The site to be covered on this archaeal 6,7-dimethyl-8-ribityllumazine synthase is chemically mixed. Oily side chains from helices and strands lie beside glutamates, a glutamine and an arginine, so a binder has to bury the greasy parts without stranding the polar ones. Our binder is a nanobody, changed one swap at a time, and each mutant is compared with the parent, the best design so far. The structures and binding effects may look plausible, but all are computed predictions, not measurements.

Target: MSKKYKIGMVAAEFNFEVTSLMIQRAEAEADFLDVEISRRILVPGVFDMPLAIKTLLKDPEIDAVITLGAVIQGETKHDEVVVAQASRKIMDLSMDFDKPVAFGVTGPGMTELQALDRIEKGRDVVDVVVKMLKRLEGQ

Starting nanobody: QVQLVESGGGLVQAGGSLRLSCAASGITERPVAMAWYRQDPGKQRALVARIFLSGRIFYDDSVKGRFTISRDNAKNTVHLQMNSLKPEDTAVYYCNALSKSTLRLYWGQGTQVTVSS

Predicted complex (target, then binder):
């Protein structure tokens, strides 16, 4: 008998063509691992992710959260600060709710090959949260 | 209820052509991307071609120059023009579409393409 994990997903709307490919890879991996992406929230940008993540973590039916987004080519250092602050807050939220949260936001500067490499992060974030869930519950 | 229906598959001789079509219904907004995948027995589905609402297109290297993807955004329909077909193009072809409003990827039932020598 196995527990079927339920994963919440937060996806960023900016650069959604790239994010959409990451979502597809995440769906494929969730299907392969027999886990459910049961709730999904679209947010305008990476800065807006922490509130959506908190909303999902408060749900007792959600075991873990994945985030998916692509940062367009940065025109200023502001984008770097926003990503760093979001990443920091995401770690805090994971600890506060005792649930894994995987950071699936990729950087700017995409060629076709780079976009393909970055899209694989969608698979990786699902793998990471499932591994964390299994290993922590084994304790 | 979202439904994707593929059509246009069949049997064709090597060197021939087929045009696959996929109509999406029950989607409340135009999909951000529509794509064609193929599945060989015992393998995972593999991307053949994708077209975004923006018009940006991706092809797998094995089909570049032979296949052309297009979409009719008004009808939420995607087409795959398959020219210069080879026996190795034989597979079940699936259409998919990603909905931005649901963040879900929807799949069709598949259509068989068989290329005989």
């Amino acid at each position: 008998m196995s527990k079927k994990y339920k994963i919440g997903m937060v996806a960023a709307e900016f650069n959604f063509e790239v994010t959409s490919l990451m979502i597809q890879r995440a769906e494929a991996e969730a299907d392969f691992l027999d886990v459910e992406i049961s709730r999904r929230i679209l947010v305008p940008g990476v800065f807006d992710m922490p509130l959506a993540i908190k909303t999902l973590l408060k749900d007792p039916e959600i075991d873990a959260v994945i985030t998916l987004g692509a940062v367009i080519q940065g025109e200023t250092k502001h984008d770097e600060v926003v990503v760093a602050q979001a990443s920091r807050k995401i770690m805090d939220l994971s600890m506060d709710f005792d649930k894994p949260v995987a950071f699936g936001v990729t950087g700017p500067g995409m060629t076709e090959l780079q976009a393909l490499d970055r899209i694989e992060k969608g698979r990786d974030v699902v793998d990471v949260v499932v591994k964390m869930l299994k290993r922590l519950e084994g304790q | 209820q979202v439904q994707l229906v593929e059509s246009g598959g069949g049997l064709v001789q090597a060197g021939g052509s087929l045009r696959l079509s996929c109509a999406a219904s029950g989607i409340t907004e135009r999909p951000v991307a529509m794509a064609w995948y193929r599945q060989d027995p015992g393998k995972q589905r593999a991307l053949v071609a994708r077209i975004f609402l923006s018009g940006r297109i991706f092809y797998d290297d094995s089909v570049k120059g032979r296949f052309t993807i297009s979409r009719d955004n008004a009808k939420n329909t995607v087409h795959l023009q398959m020219n210069s077909l080879k026996p190795e193009d034989t597979a079940v072809y699936y259409c998919n579409a990603l909905s931005k409003s649901t963040l879900r990827l929807y799949w069709g039932q598949g259509t068989q393409v068989t290329v005989s020598s």

Numbering runs sequentially along each chain rather than following an antibody scheme. Every swap is in the nanobody.

## A33S in CDR1

Given A33S, the model expects improved binding. The alanine has no steady contact, and the serine only grazes the target's Q24, while the binder's R56 loses its salt bridge to the target's E17. These contacts do not explain the gain, but the mutant becomes the parent.

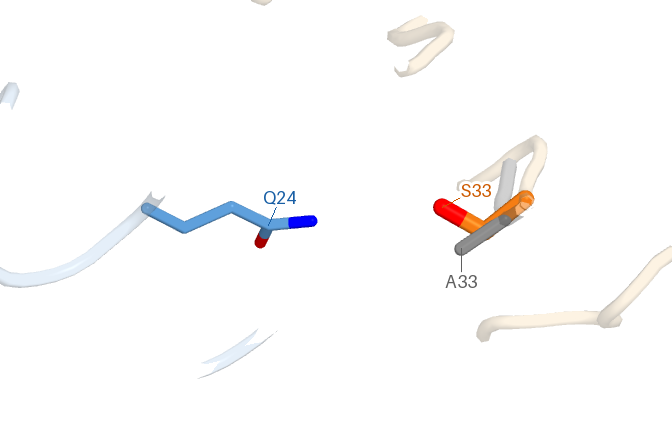
A33S beside the target's Q24, with the old side chain in gray, the new one in orange and target residues in blue. These views use one predicted model apiece and draw its polar contacts as dashes; only those that persist from model to model count as bonds in the text.

## K100W in CDR3

Should K100W be made, predicted recognition deteriorates sharply. The lysine lays its carbon chain against the target's E13, F16 and L42 and forms a salt bridge with E13. With tryptophan, no reliable pose emerges, probably because a bulky neutral ring cannot replace a slim chain with a charged tip.

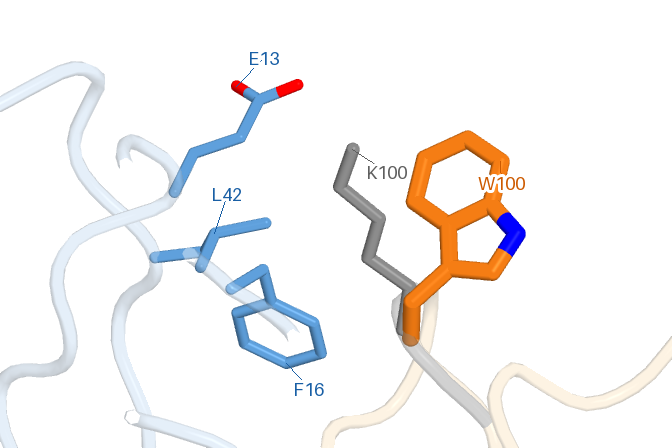
K100W with the target's E13, F16 and L42.

## F58Y in CDR2

For F58Y, the computed verdict is that binding holds about steady. The phenylalanine rests on the target's L116, whereas the tyrosine makes no lasting contact. That touch seems dispensable, and the parent stays as it is.

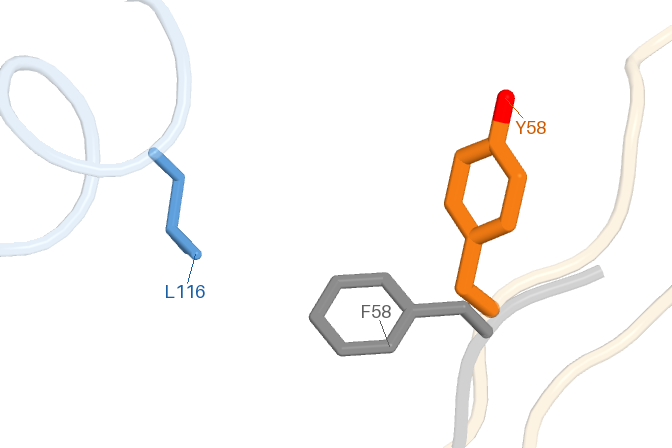
F58Y and the target's L116.

## L103R in CDR3

In the L103R mutant, modelled recognition is far poorer. The leucine nestles among the target's A11, F16, R40, I41 and L42, and the arginine version cannot be placed with confidence. A positive charge is likely unwelcome in this mostly oily pocket beside R40, and the longer chain may not fit.

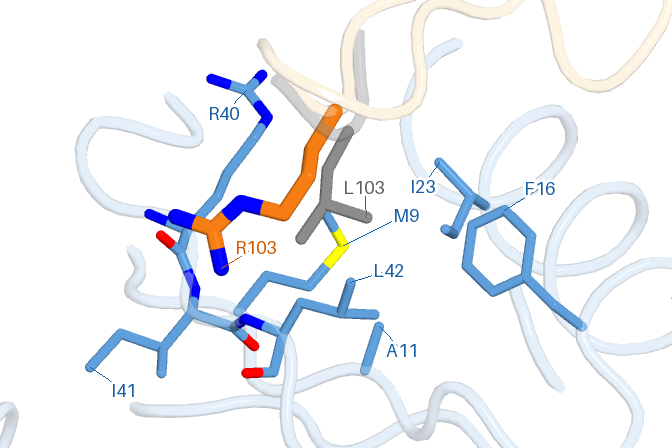
L103R laid onto the parent's pose, among target residues including A11, F16, R40 and L42.

## L105T in CDR3

The L105T mutant is predicted to bind more strongly than the parent. The leucine simply leans on the target's Q24 and E27. Threonine keeps those contacts and adds side-chain and backbone hydrogen bonds to E27, so a small hydroxyl-bearing residue appears to suit this polar stretch of helix.

Elsewhere, the binder's N96 gains a hydrogen bond to Q24, and its L103 reaches the target's I23. This is the new parent, carrying A33S and L105T.

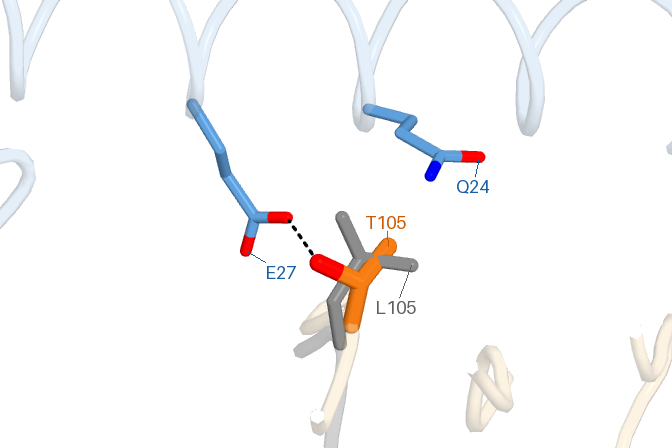
L105T with the target's Q24 and E27.

## T105D in CDR3

Given T105D, the model expects greatly diminished binding and finds no convincing pose. Threonine can donate a hydrogen bond to the target's E27, whereas aspartate would bring one negative charge up to another. Polarity alone is apparently not enough, so the threonine stays.

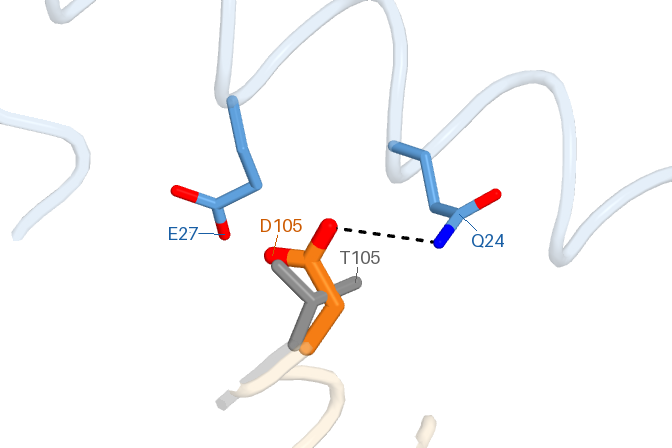
T105D with the target's Q24 and E27.

## L103Y in CDR3

Should L103Y be made, recognition is expected to fall steeply. In this parent, the leucine touches the target's M9, A11, F16, I23, R40, I41 and L42, and its backbone hydrogen-bonds to R40. Tyrosine yields no dependable pose. Like arginine, it is larger than leucine and has a polar end, either of which could upset a snug pocket.

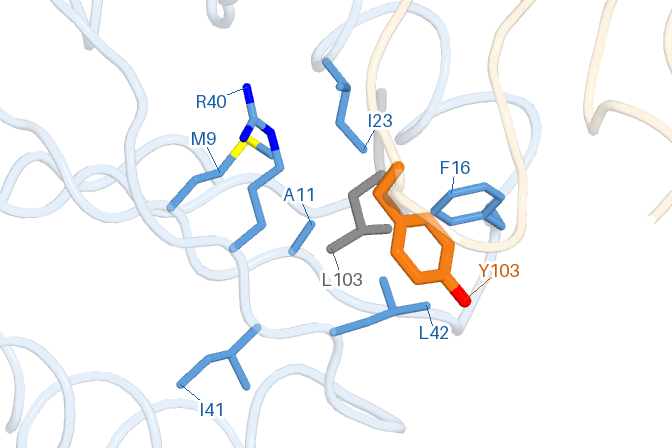
L103Y among target residues including M9, F16, I23 and L42.

## F52H in CDR2

The predicted verdict on F52H is much worse binding. The phenylalanine lies across the target's E17 and L21, and with histidine the model cannot settle on a complex. A smaller, more polar ring is presumably a poor cover for the oily L21.

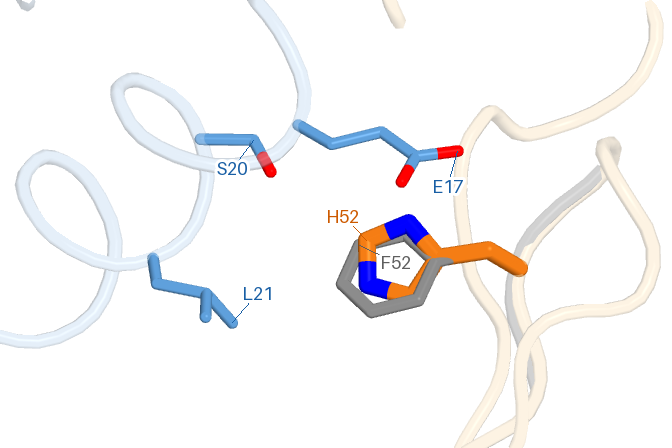
F52H laid onto the parent's pose, with the target's E17, S20 and L21.

## K100Y in CDR3

In the K100Y mutant, predicted recognition is far weaker. Tyrosine still sits against the target's E13, F16 and L42, but the salt bridge to E13 becomes a neutral hydrogen bond, and the binder's L103 slips off the target's I41. Together with the tryptophan result, this suggests that lysine's charge, its slender shape or both matter here.

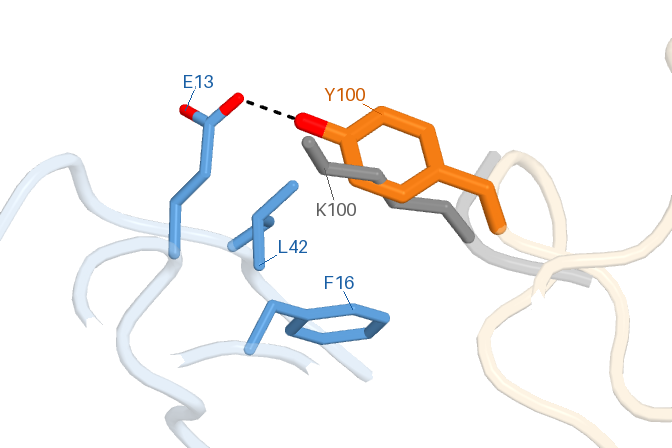
K100Y with the target's E13, F16 and L42.

## N96H in CDR3

With N96H, the nanobody is modelled to bind less strongly than the parent. The asparagine hydrogen-bonds to the target's Q24, which histidine merely brushes, and the binder's L103 loses the target's I23. The compact amide seems better placed to pair with the glutamine.

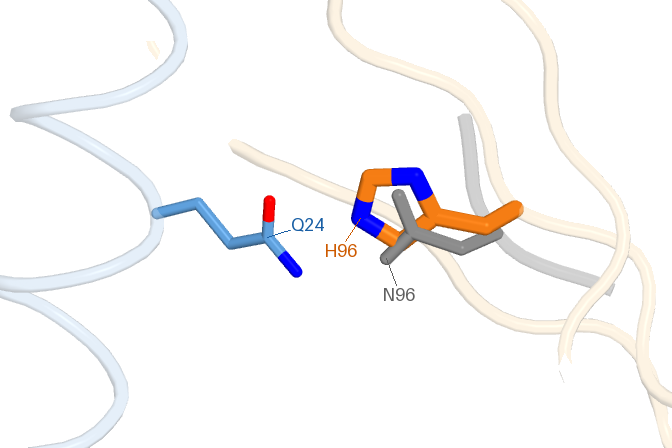
N96H beside the target's Q24.

## F52P in CDR2

Given F52P, the model expects far weaker binding and offers no trustworthy pose. Proline removes the ring that covers the target's E17 and L21, and may also distort the loop. As with histidine, the likely problem is the loss of a broad nonpolar face.

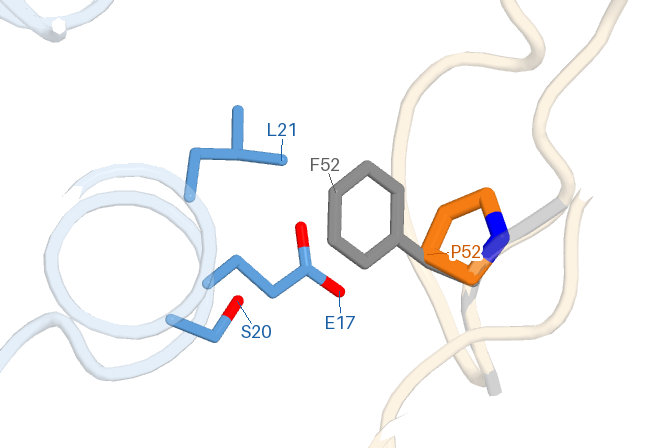
F52P laid onto the parent's pose, with the target's E17, S20 and L21.

## R50G in CDR2

Should R50G be made, computed recognition declines. The arginine rests on the target's L21 and hydrogen-bonds to its Q24, while glycine does neither. The binder's L103 also leaves the target's I23. New contacts appear, from the binder's Q44 to the target's E29 and F32 and from its F58 to L116, but they apparently do not compensate.

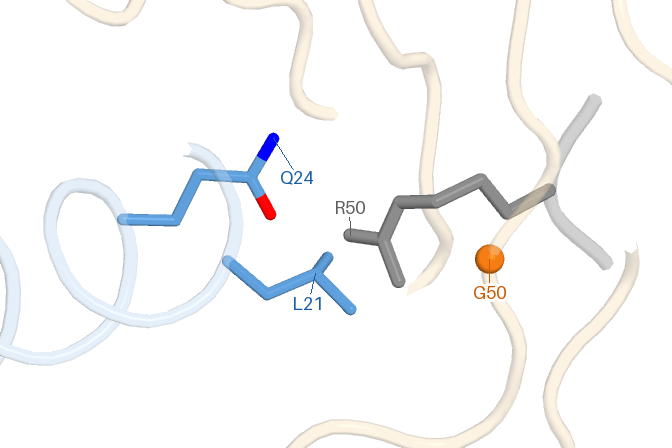
R50G with the target's L21 and Q24.

## L103F in CDR3

For L103F, the modelled verdict is sharply worsened binding. The leucine's fit among the target's M9, F16, L42 and their neighbors gives way to no credible pose. Phenylalanine is wholly nonpolar, so charge and polarity cannot be the whole story here. All the replacements are larger than leucine, which points to size and shape.

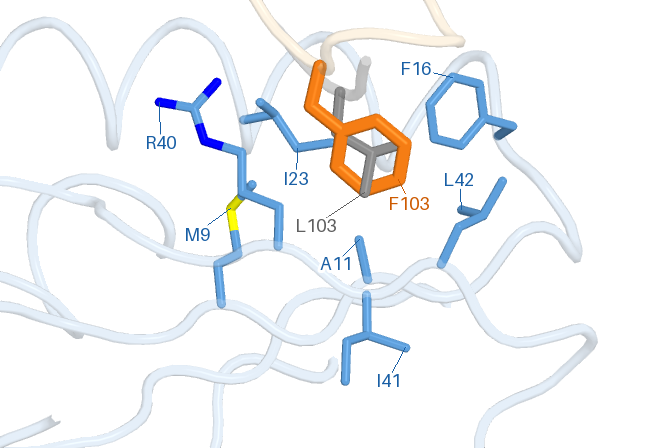
L103F among target residues including M9, F16, I23 and L42.

## R104W in CDR3

In the R104W mutant, predicted recognition is poorer. The binder's arginine lies against the target's R40 despite their like charges. Tryptophan removes that repulsion and touches both S38 and R40. However, the binder's Y37 loses its hydrogen bond to the target's Q24, its T105 stops leaning on Q24, and its L103 leaves I23. The local relief may come at the cost of the wider fit.

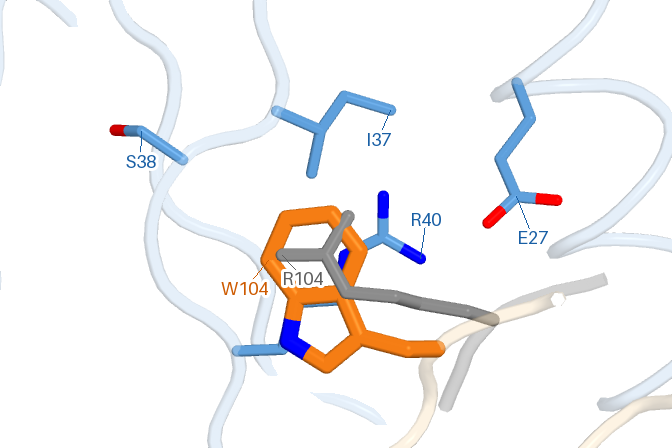
R104W with the target's E27, I37, S38 and R40.

## V32P in CDR1

The V32P mutant is predicted to bind far more strongly than the parent. Valine touches only the target's F16, while proline fits against F16, E17 and S20. The binder's S54 gains a backbone hydrogen bond to E17, and its L98 picks up the target's I23.

Meanwhile, the binder's Y37 and R50 lose their hydrogen bonds to Q24, and its L103 loses I23. Proline's compact ring may seat the loop more closely on the helix and stiffen it. V32P joins A33S and L105T in the parent.

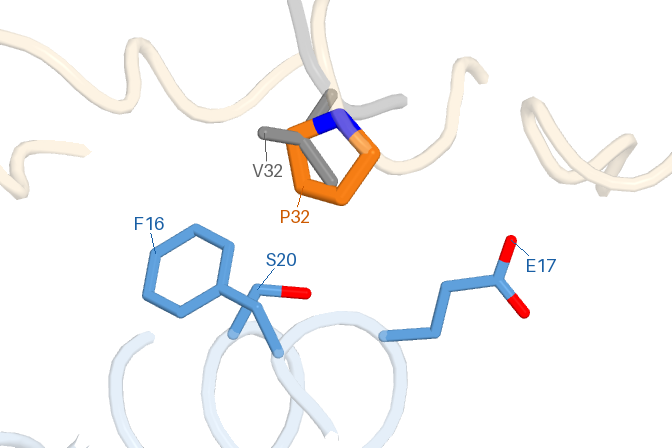
V32P with the target's F16, E17 and S20.

## L98F in CDR3

Given L98F, the model expects much diminished binding. Phenylalanine keeps the leucine's contacts with the target's F16, S20 and I23 and extends to Q24, but the binder's N96 loses its hydrogen bond to that glutamine. The ring probably crowds a space that leucine already fills.

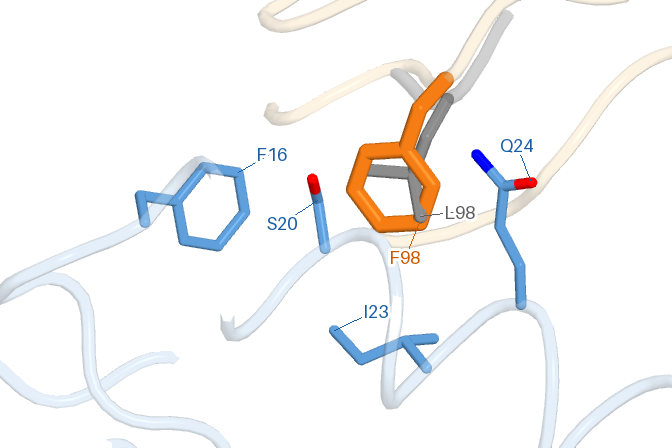
L98F with the target's F16, S20, I23 and Q24.

## A97S in CDR3

Should A97S be made, predicted recognition continues about unaltered. Alanine and serine alike only skim the target's Q24, so the hydroxyl seems to have little to do. The parent keeps its alanine.

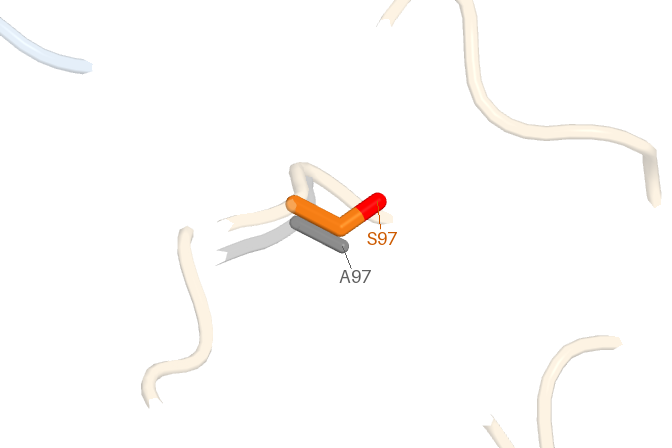
A97S, with no target residue close enough to be drawn.

## P32F in CDR1

The computed verdict on P32F is far worse binding. Proline tucks against the target's F16, E17 and S20, whereas phenylalanine leaves the pose unresolved. A space that takes valine or proline is probably too tight for an aromatic ring, and the proline stays.

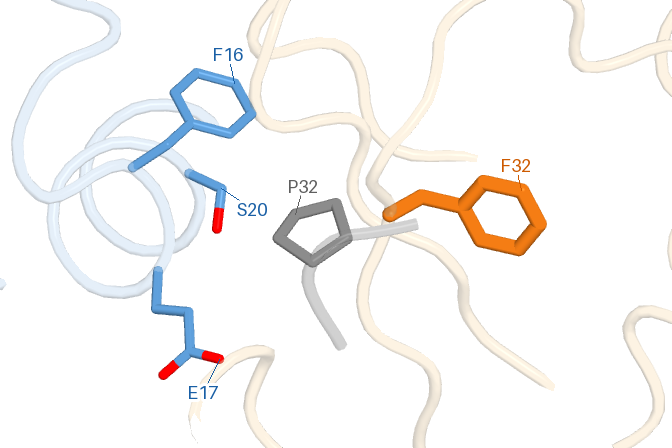
P32F laid onto the parent's pose, with the target's F16, E17 and S20.

## What this target wants

The best design carries V32P, A33S and L105T. It has a confidently modelled interface and is predicted to bind far better than the starting nanobody.

Final nanobody: QVQLVESGGGLVQAGGSLRLSCAASGITERPPSMAWYRQDPGKQRALVARIFLSGRIFYDDSVKGRFTISRDNAKNTVHLQMNSLKPEDTAVYYCNALSKSTLRTYWGQGTQVTVSS

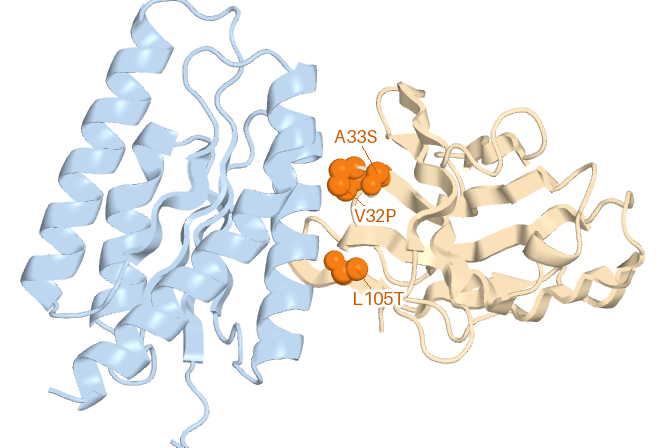
The final complex, with the target in pale blue, the binder in pale orange and side chains that differ from the start as orange spheres.

The predictions favor compact nonpolar side chains around the target's F16: proline at binder position 32 and leucines at 98 and 103. Beside the target's L21, they favor phenylalanine at 52 and keeping arginine at 50.

For the target's polar groups, they favor lysine at binder position 100 facing E13, asparagine at 96 pairing with Q24, and threonine at 105 donating to E27. Serine at 33 helps for unclear reasons, arginine at 104 does better than tryptophan, and positions 58 and 97 tolerate the mild swaps tried.

They argue against aromatic rings at 32, 98, 100 and 103, arginine in the pocket that holds 103, and an acid facing the target's E27. On this surface, the model tends to prefer a side chain that fits its space to a larger one that touches more.